The starting design was a nanobody that sat across two neighbouring surfaces of the endoribonuclease YbeY, with CDR3 against the target's strands and CDR1, CDR2 and some framework against a short helix and its flanking loops. Everything said here about structure and binding was computed rather than measured.

Target sequence: MKLNLSLQQAFKSPDLALKRAHIKKAIETTLDHVEVKTDSEIGIACVDHEQSHRLNLEYRGKDKSTNVLSFPSDIPEEVLPLLDARPLGDLVICIPVVLDEAIEQHKTAQAHFMHMLVHGTLHLLGYDHETSDEDAEEMEALEIEILAKLGLENPYQEQ

Starting design: EVQLVESGGGLVQPGGSLTLSCAASGSTVRFLLQAWYRQAPGKKRELVAGILSNGKMVYMDSVKGRFTISRDNAKNSVYLQMNSLRAEDTAVYYCAARYRRLWVNGGGYWGQGTLVTVSS

Numbering runs sequentially along each chain, not by an antibody scheme. On the helical side, the binder's Leu33, Leu47, Leu52, Lys56 and Val58 covered a largely hydrophobic patch formed by target Pro76, Glu78, Val79, Leu82 and Leu83. In CDR3, Trp103 lay over the strands around target Gly43, and Leu102 rested on target Tyr59 and Phe71. Nearby, the binder's Arg98, Arg100 and Arg101 paired with acidic target side chains. Each step was compared with the baseline, the best design up to that point.

The first step put methionine in place of Leu52 and asparagine in place of Trp103. The leucine had touched target Val79, Leu82 and Leu83, and the tryptophan target Gln8, Gly43, Ile44, Ala45 and Asp90. For this pair, predicted binding was lower, and the baseline stood. The variant could not be placed reliably. Losing the broad indole ring is a plausible cause, though the two replacements cannot be separated.

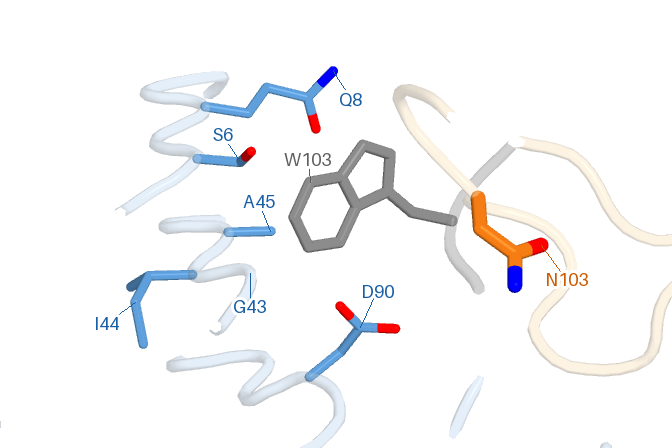
Asparagine (orange) in place of Trp103 (gray), overlaid on the earlier pose, with target residues including Gln8, Gly43 and Asp90 in blue. Throughout, dashed lines are the polar contacts of just the one model drawn; only those that persist from model to model count as bonds in the text.

Next came glutamate in place of Gly106, which had grazed target Tyr59. My read of the prediction was a probable loss in affinity, and the glycine stayed. No dependable pose emerged, but an added negative charge may be unwelcome near so acidic a surface.

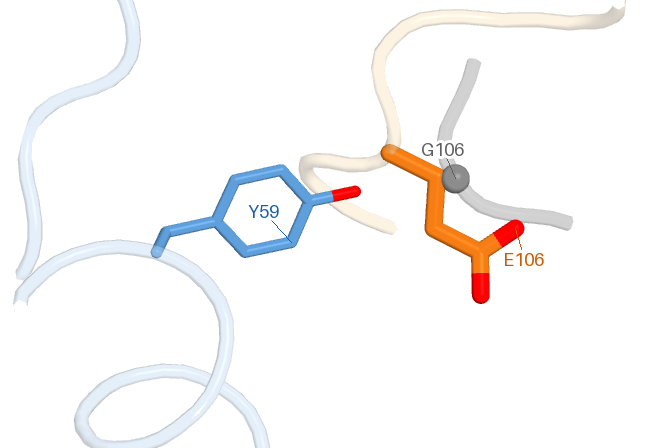
Glutamate in place of Gly106, overlaid on the earlier pose beside target Tyr59.

Serine was then tried in place of Asn105, which had no consistent contact with the target. The computed affinity improved on the baseline, and the serine was carried forward. It made no consistent contact either, so the contacts do not explain the gain.

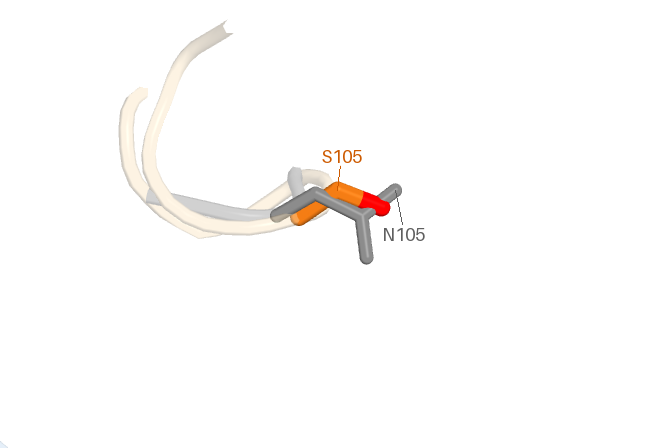
Serine in place of Asn105, with no target residue near enough to draw.

The following step put aspartate in place of Asn54, which had brushed target Leu82, and proline in place of Tyr99, which had no stable target partner. Against the baseline, this variant won on predicted affinity, and both replacements were kept. Neither new residue held a contact, but hydrogen bonds appeared from binder Lys56 to the backbone of target Leu82 and from the backbone of binder Ser105 to target Tyr59. Proline may have stiffened CDR3 in a useful shape, although either replacement could be responsible.

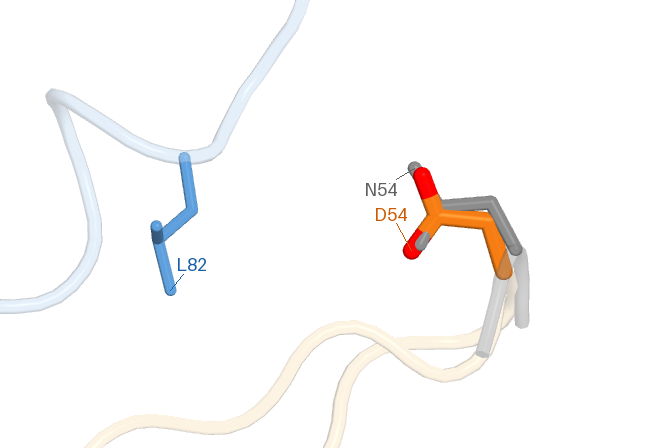
Aspartate in place of Asn54, near target Leu82.

Tyrosine went in place of Arg101, which had formed salt bridges with target Glu41 and Asp90. This binder was predicted to hold the target more loosely and was set aside. The tyrosine lay against target Ser6, Gly43 and Asp90 and hydrogen-bonded to Glu41, which also paired with binder Arg100. These contacts apparently did not make up for the arginine's bridging of both acids.

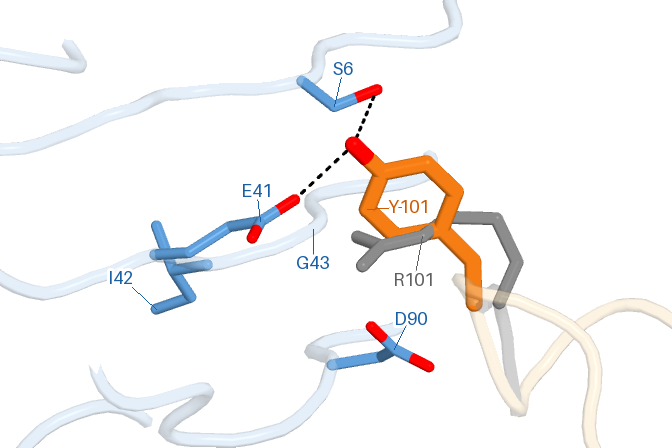
Tyrosine in place of Arg101, with target Ser6, Glu41, Gly43 and Asp90.

Another step combined phenylalanine in place of Leu52 with tyrosine in place of Leu102. Leu52 had sat on the helical patch, and Leu102 against target Phe71 and Asp90, its backbone hydrogen-bonded to the latter. For these replacements, modelled binding was far lower, and both leucines stayed. No convincing pose was found; one or both rings may have been too bulky.

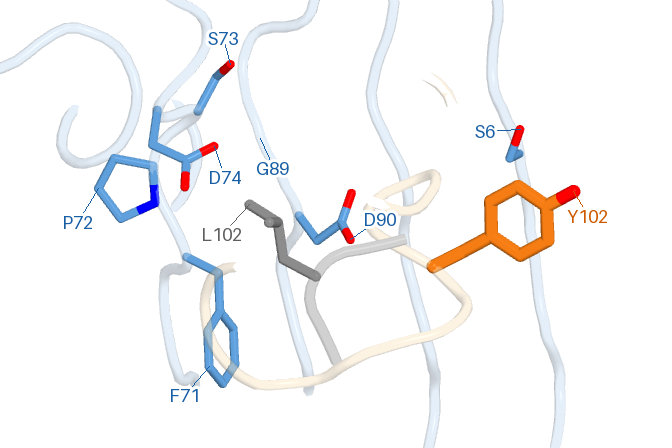
Tyrosine in place of Leu102, overlaid on the earlier pose near target Phe71, Pro72 and Asp90.

Leucine was tried in place of Arg101, the partner of target Glu41 and Asp90. I read the prediction as a probable loss in affinity, which left the baseline unchanged. Leucine only skimmed target Ser6, Gly43 and Asp90. Binder Arg100 again picked up target Glu41, but a short hydrocarbon seemed a poor match for this acidic spot.

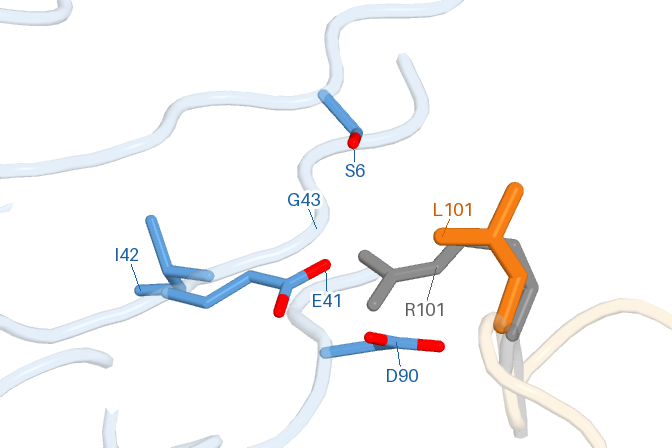
Leucine in place of Arg101, with target Ser6, Glu41 and Asp90.

Then came threonine in place of Leu52, on the helical patch, and proline in place of Trp103, whose footprint on the strands by now included target Val92. Computed affinity declined steeply from the baseline, and neither was kept. Threonine retained target Leu82 and Leu83 but not Val79, and proline made no lasting contact. Binder Leu32 and Tyr37 found new contacts while Arg101 lost target Glu41, suggesting that the nanobody shifted once these hydrophobic anchors shrank.

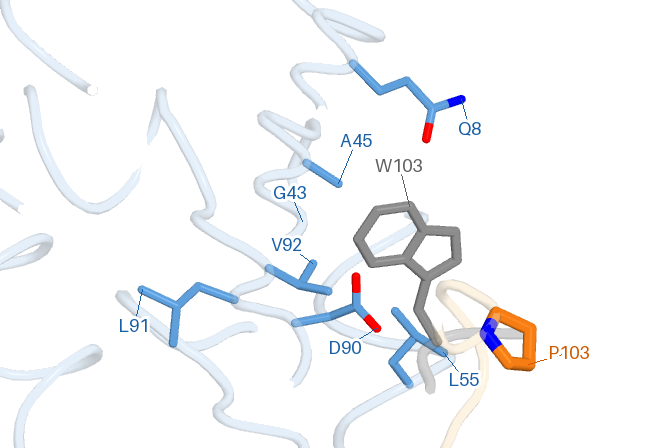
Proline in place of Trp103, with target Gln8, Gly43, Ala45 and Val92.

Phenylalanine in place of Arg101 was paired with lysine in place of Trp103, changing both the bridge to the target's acids and the cover over its strands. Against the baseline, the variant lost heavily on predicted affinity and was dropped. Phenylalanine lay on target Ser6, Glu41, Ile42 and Gly43, lysine found no stable partner, and binder Leu102 left target Phe71. A ring and a positive charge apparently could not trade places.

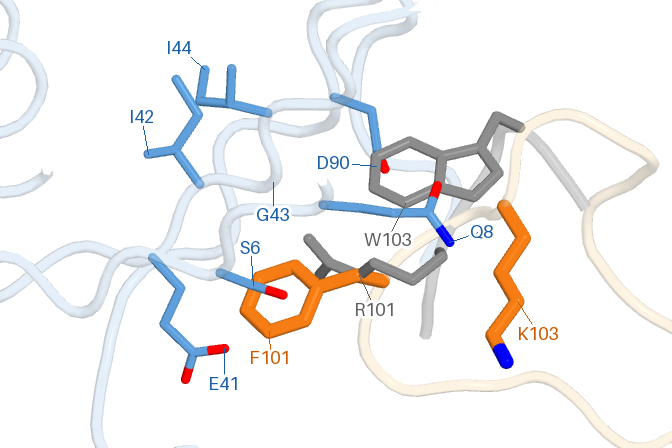
Lysine in place of Trp103 and phenylalanine in place of Arg101, with target Gln8, Glu41, Gly43 and Asp90.

The next step put asparagine in place of Arg101, between target Glu41 and Asp90, and methionine in place of Ser105, whose backbone had bonded to target Tyr59. This version was expected to bind more loosely and went no further. Methionine leaned on target Tyr59, but asparagine hardly reached Asp90, and binder Leu102 lost target Phe71. The missing salt bridges are the likelier cause, though methionine was not tested alone.

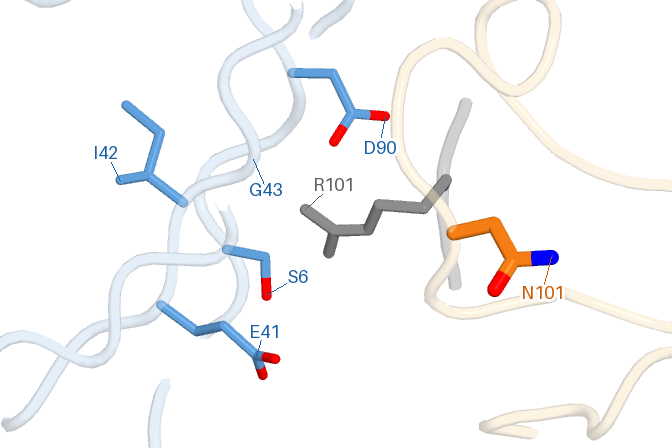
Asparagine in place of Arg101, near target Glu41 and Asp90.

Isoleucine in place of Arg98 came with proline in place of Trp103, the residue covering the strands. Arg98 had hydrogen-bonded to target Ser73, paired with Asp74 and touched Ile75. For this combination, predicted binding was much lower, and the baseline held. Isoleucine still touched target Asp74 and Ile75 but offered no charge, proline had no steady partner, and binder Lys56 and Val58 lost packing on the helix. Both replacements may have contributed.

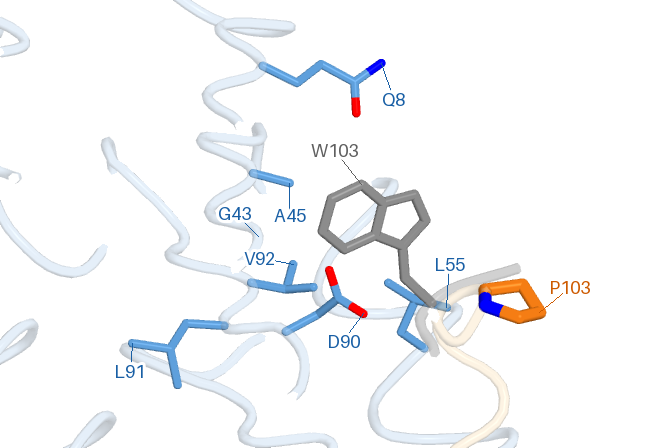
Proline in place of Trp103, with target Gln8, Ala45, Asp90 and Val92.

Lysine then went in place of Arg100, which in the baseline only grazed target Asp90. My read of the model was probably no real difference in affinity, so arginine remained. Lysine lightly touched target Glu41 and Asp90, as might be expected of a charge-preserving replacement at the rim of the interface.

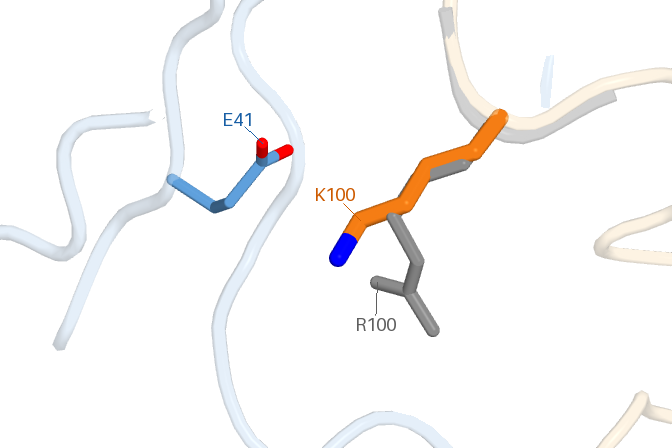
Lysine in place of Arg100, near target Glu41.

Asparagine in place of Arg101 was next combined with methionine in place of Leu102. The arginine had bridged target Glu41 and Asp90, and the leucine had rested on Phe71 and Asp90. Computed affinity showed a large decline from the baseline, and the pair was discarded. Asparagine hydrogen-bonded to target Asp90, while methionine kept the backbone bond but not the packing. Hydrogen bonds alone seemed a poor substitute for charge pairing and a close hydrophobic fit.

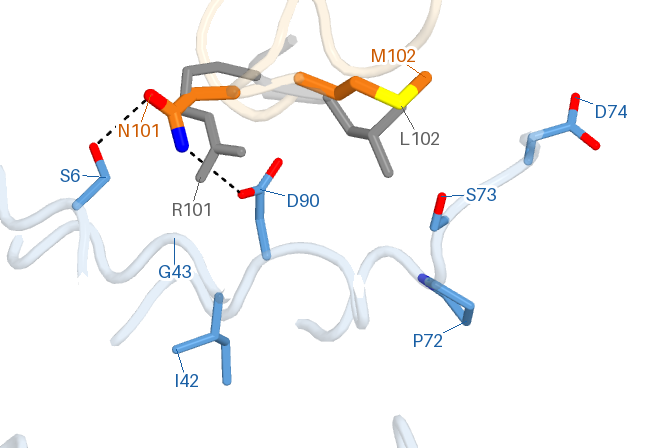
Asparagine in place of Arg101 and methionine in place of Leu102, with target Ser6, Pro72, Ser73 and Asp90.

Another step put isoleucine in place of Leu32, which had brushed target Ile75, and lysine in place of Arg101, the partner of target Glu41 and Asp90. Against the baseline, this variant lost by a wide margin on predicted affinity and was not kept. Isoleucine settled onto target Ile75, but lysine formed neither salt bridge. Charge alone may be insufficient here without arginine's reach and forked guanidinium group, although the isoleucine could share the blame.

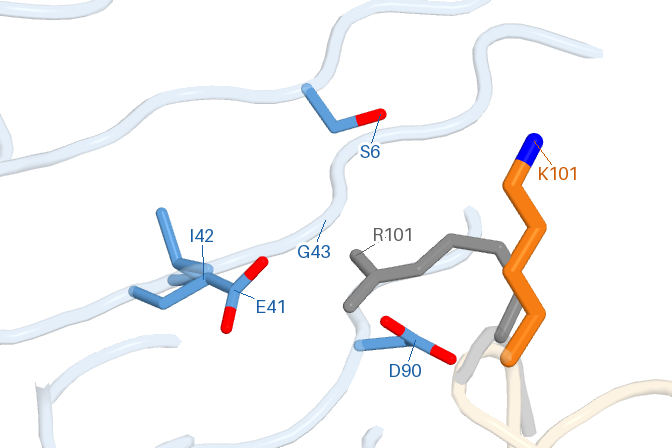
Lysine in place of Arg101, with target Ser6, Glu41 and Asp90.

Threonine in place of Arg98 was tried with aspartate in place of Gly106. The arginine had engaged target Ser73, Asp74 and Ile75, and the glycine backbone had bonded to target Tyr59. This binder was predicted to hold far more loosely, so the baseline stayed. Threonine retained only target Ile75, and aspartate touched Tyr59 without the hydrogen bond. Both replacements made CDR3 less positive, which probably suited the acidic site poorly.

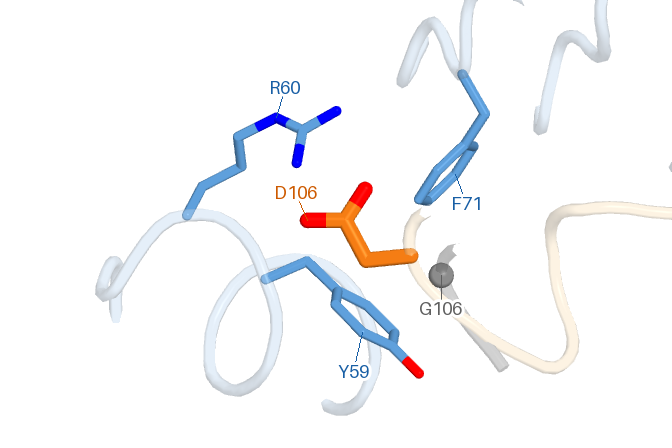
Aspartate in place of Gly106, with target Tyr59, Arg60 and Phe71.

Leucine in place of Arg101 and proline in place of Trp103 followed, at the positions that had bridged the target's acids and covered its strands. For the two together, modelled binding was far lower, and neither was retained. Leucine rested on target Ser6, and proline scarcely reached Asp90 and Val92. The variant had likely given up the core of the CDR3 grip.

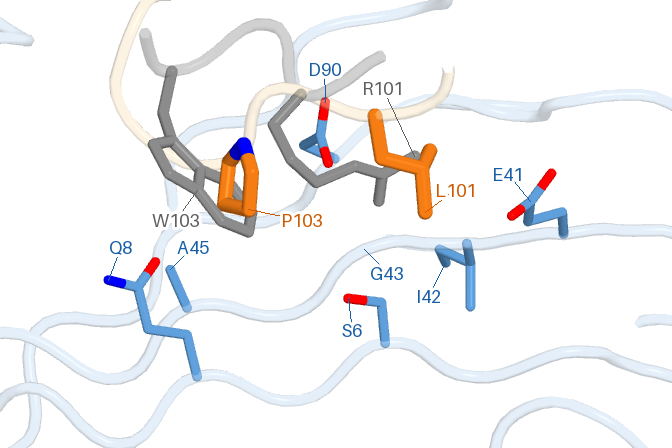
Proline in place of Trp103 and leucine in place of Arg101, with target Ser6, Glu41, Gly43 and Asp90.

Tyrosine then went in place of Gly106 and histidine in place of Gly107. The first glycine had bonded through its backbone to target Tyr59, and the second had grazed target Asp74. I read the prediction as a probable gain in affinity, and the pair entered the baseline. Tyrosine kept the backbone bond, packed against target Tyr59, Phe71 and Pro72, and hydrogen-bonded to the Pro72 backbone. Histidine also lay on target Tyr59, though binder Ser105 lost its bond there. The rings plausibly covered surface that the glycines had left open, but neither was tested alone.

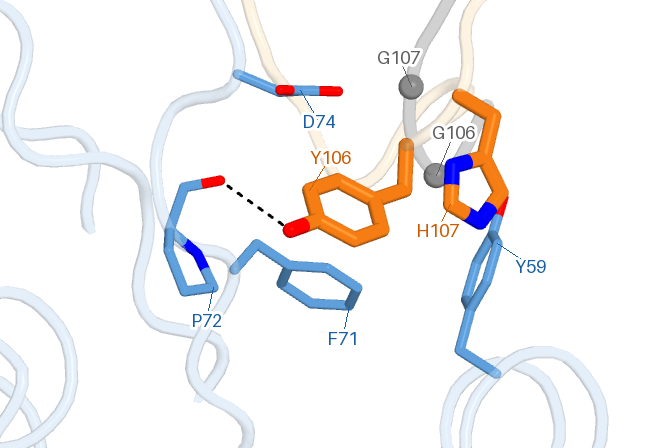
Tyrosine in place of Gly106 and histidine in place of Gly107, with target Tyr59, Phe71, Pro72 and Asp74.

Tyrosine in place of Leu33, which had touched target Pro76 and Val79, came with proline in place of Arg101, the bridge to target Glu41 and Asp90. Computed affinity declined sharply from the baseline, and both were rejected. Tyrosine contacted target Ile75 instead, and proline only brushed Asp90. Binder Arg98 lost its salt bridge and Trp103 slipped off target Gln8 and Gly43, suggesting a wider disturbance of CDR3.

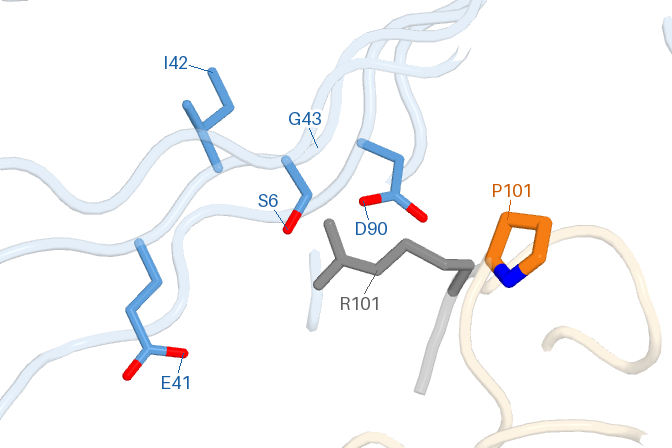
Proline in place of Arg101, with target Glu41, Gly43 and Asp90.

The best design overall carried aspartate in place of Asn54, proline in place of Tyr99, serine in place of Asn105, tyrosine in place of Gly106 and histidine in place of Gly107. Its predicted binding was far better than that of the start, and its interface was modelled with confidence.

Final design: EVQLVESGGGLVQPGGSLTLSCAASGSTVRFLLQAWYRQAPGKKRELVAGILSDGKMVYMDSVKGRFTISRDNAKNSVYLQMNSLRAEDTAVYYCAARPRRLWVSYHGYWGQGTLVTVSS

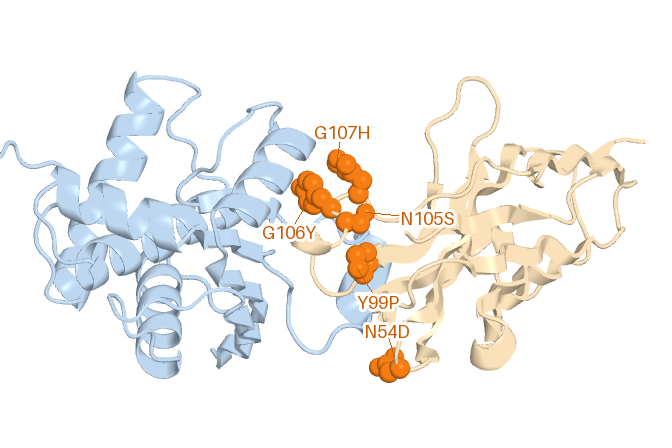
The whole final complex, with the target pale blue, the binder pale orange and side chains that differ from the start as orange spheres.

Taken together, the predictions favored a binder that met YbeY's acidic residues with arginine and covered the surface beside them with well-fitted hydrophobic groups. The clearest preference was for arginine at binder position 101, spanning target Glu41 and Asp90. They also favored tryptophan at 103 over the small residues of the target's strands, leucine at 102 against target Phe71, arginine at 98 for target Asp74, and leucines at 33 and 52 on the helical patch, although all that evidence came from paired replacements. Tyrosine at 106 and histidine at 107 together extended the interface around target Tyr59, while position 100 accepted either arginine or lysine. Serine at 105 and the pair at 54 and 99 seemed to help indirectly. The things to avoid were an acidic residue at 106, the loss of the ring at 103, aromatic rings at both 52 and 102, and every substitute tried for Arg101.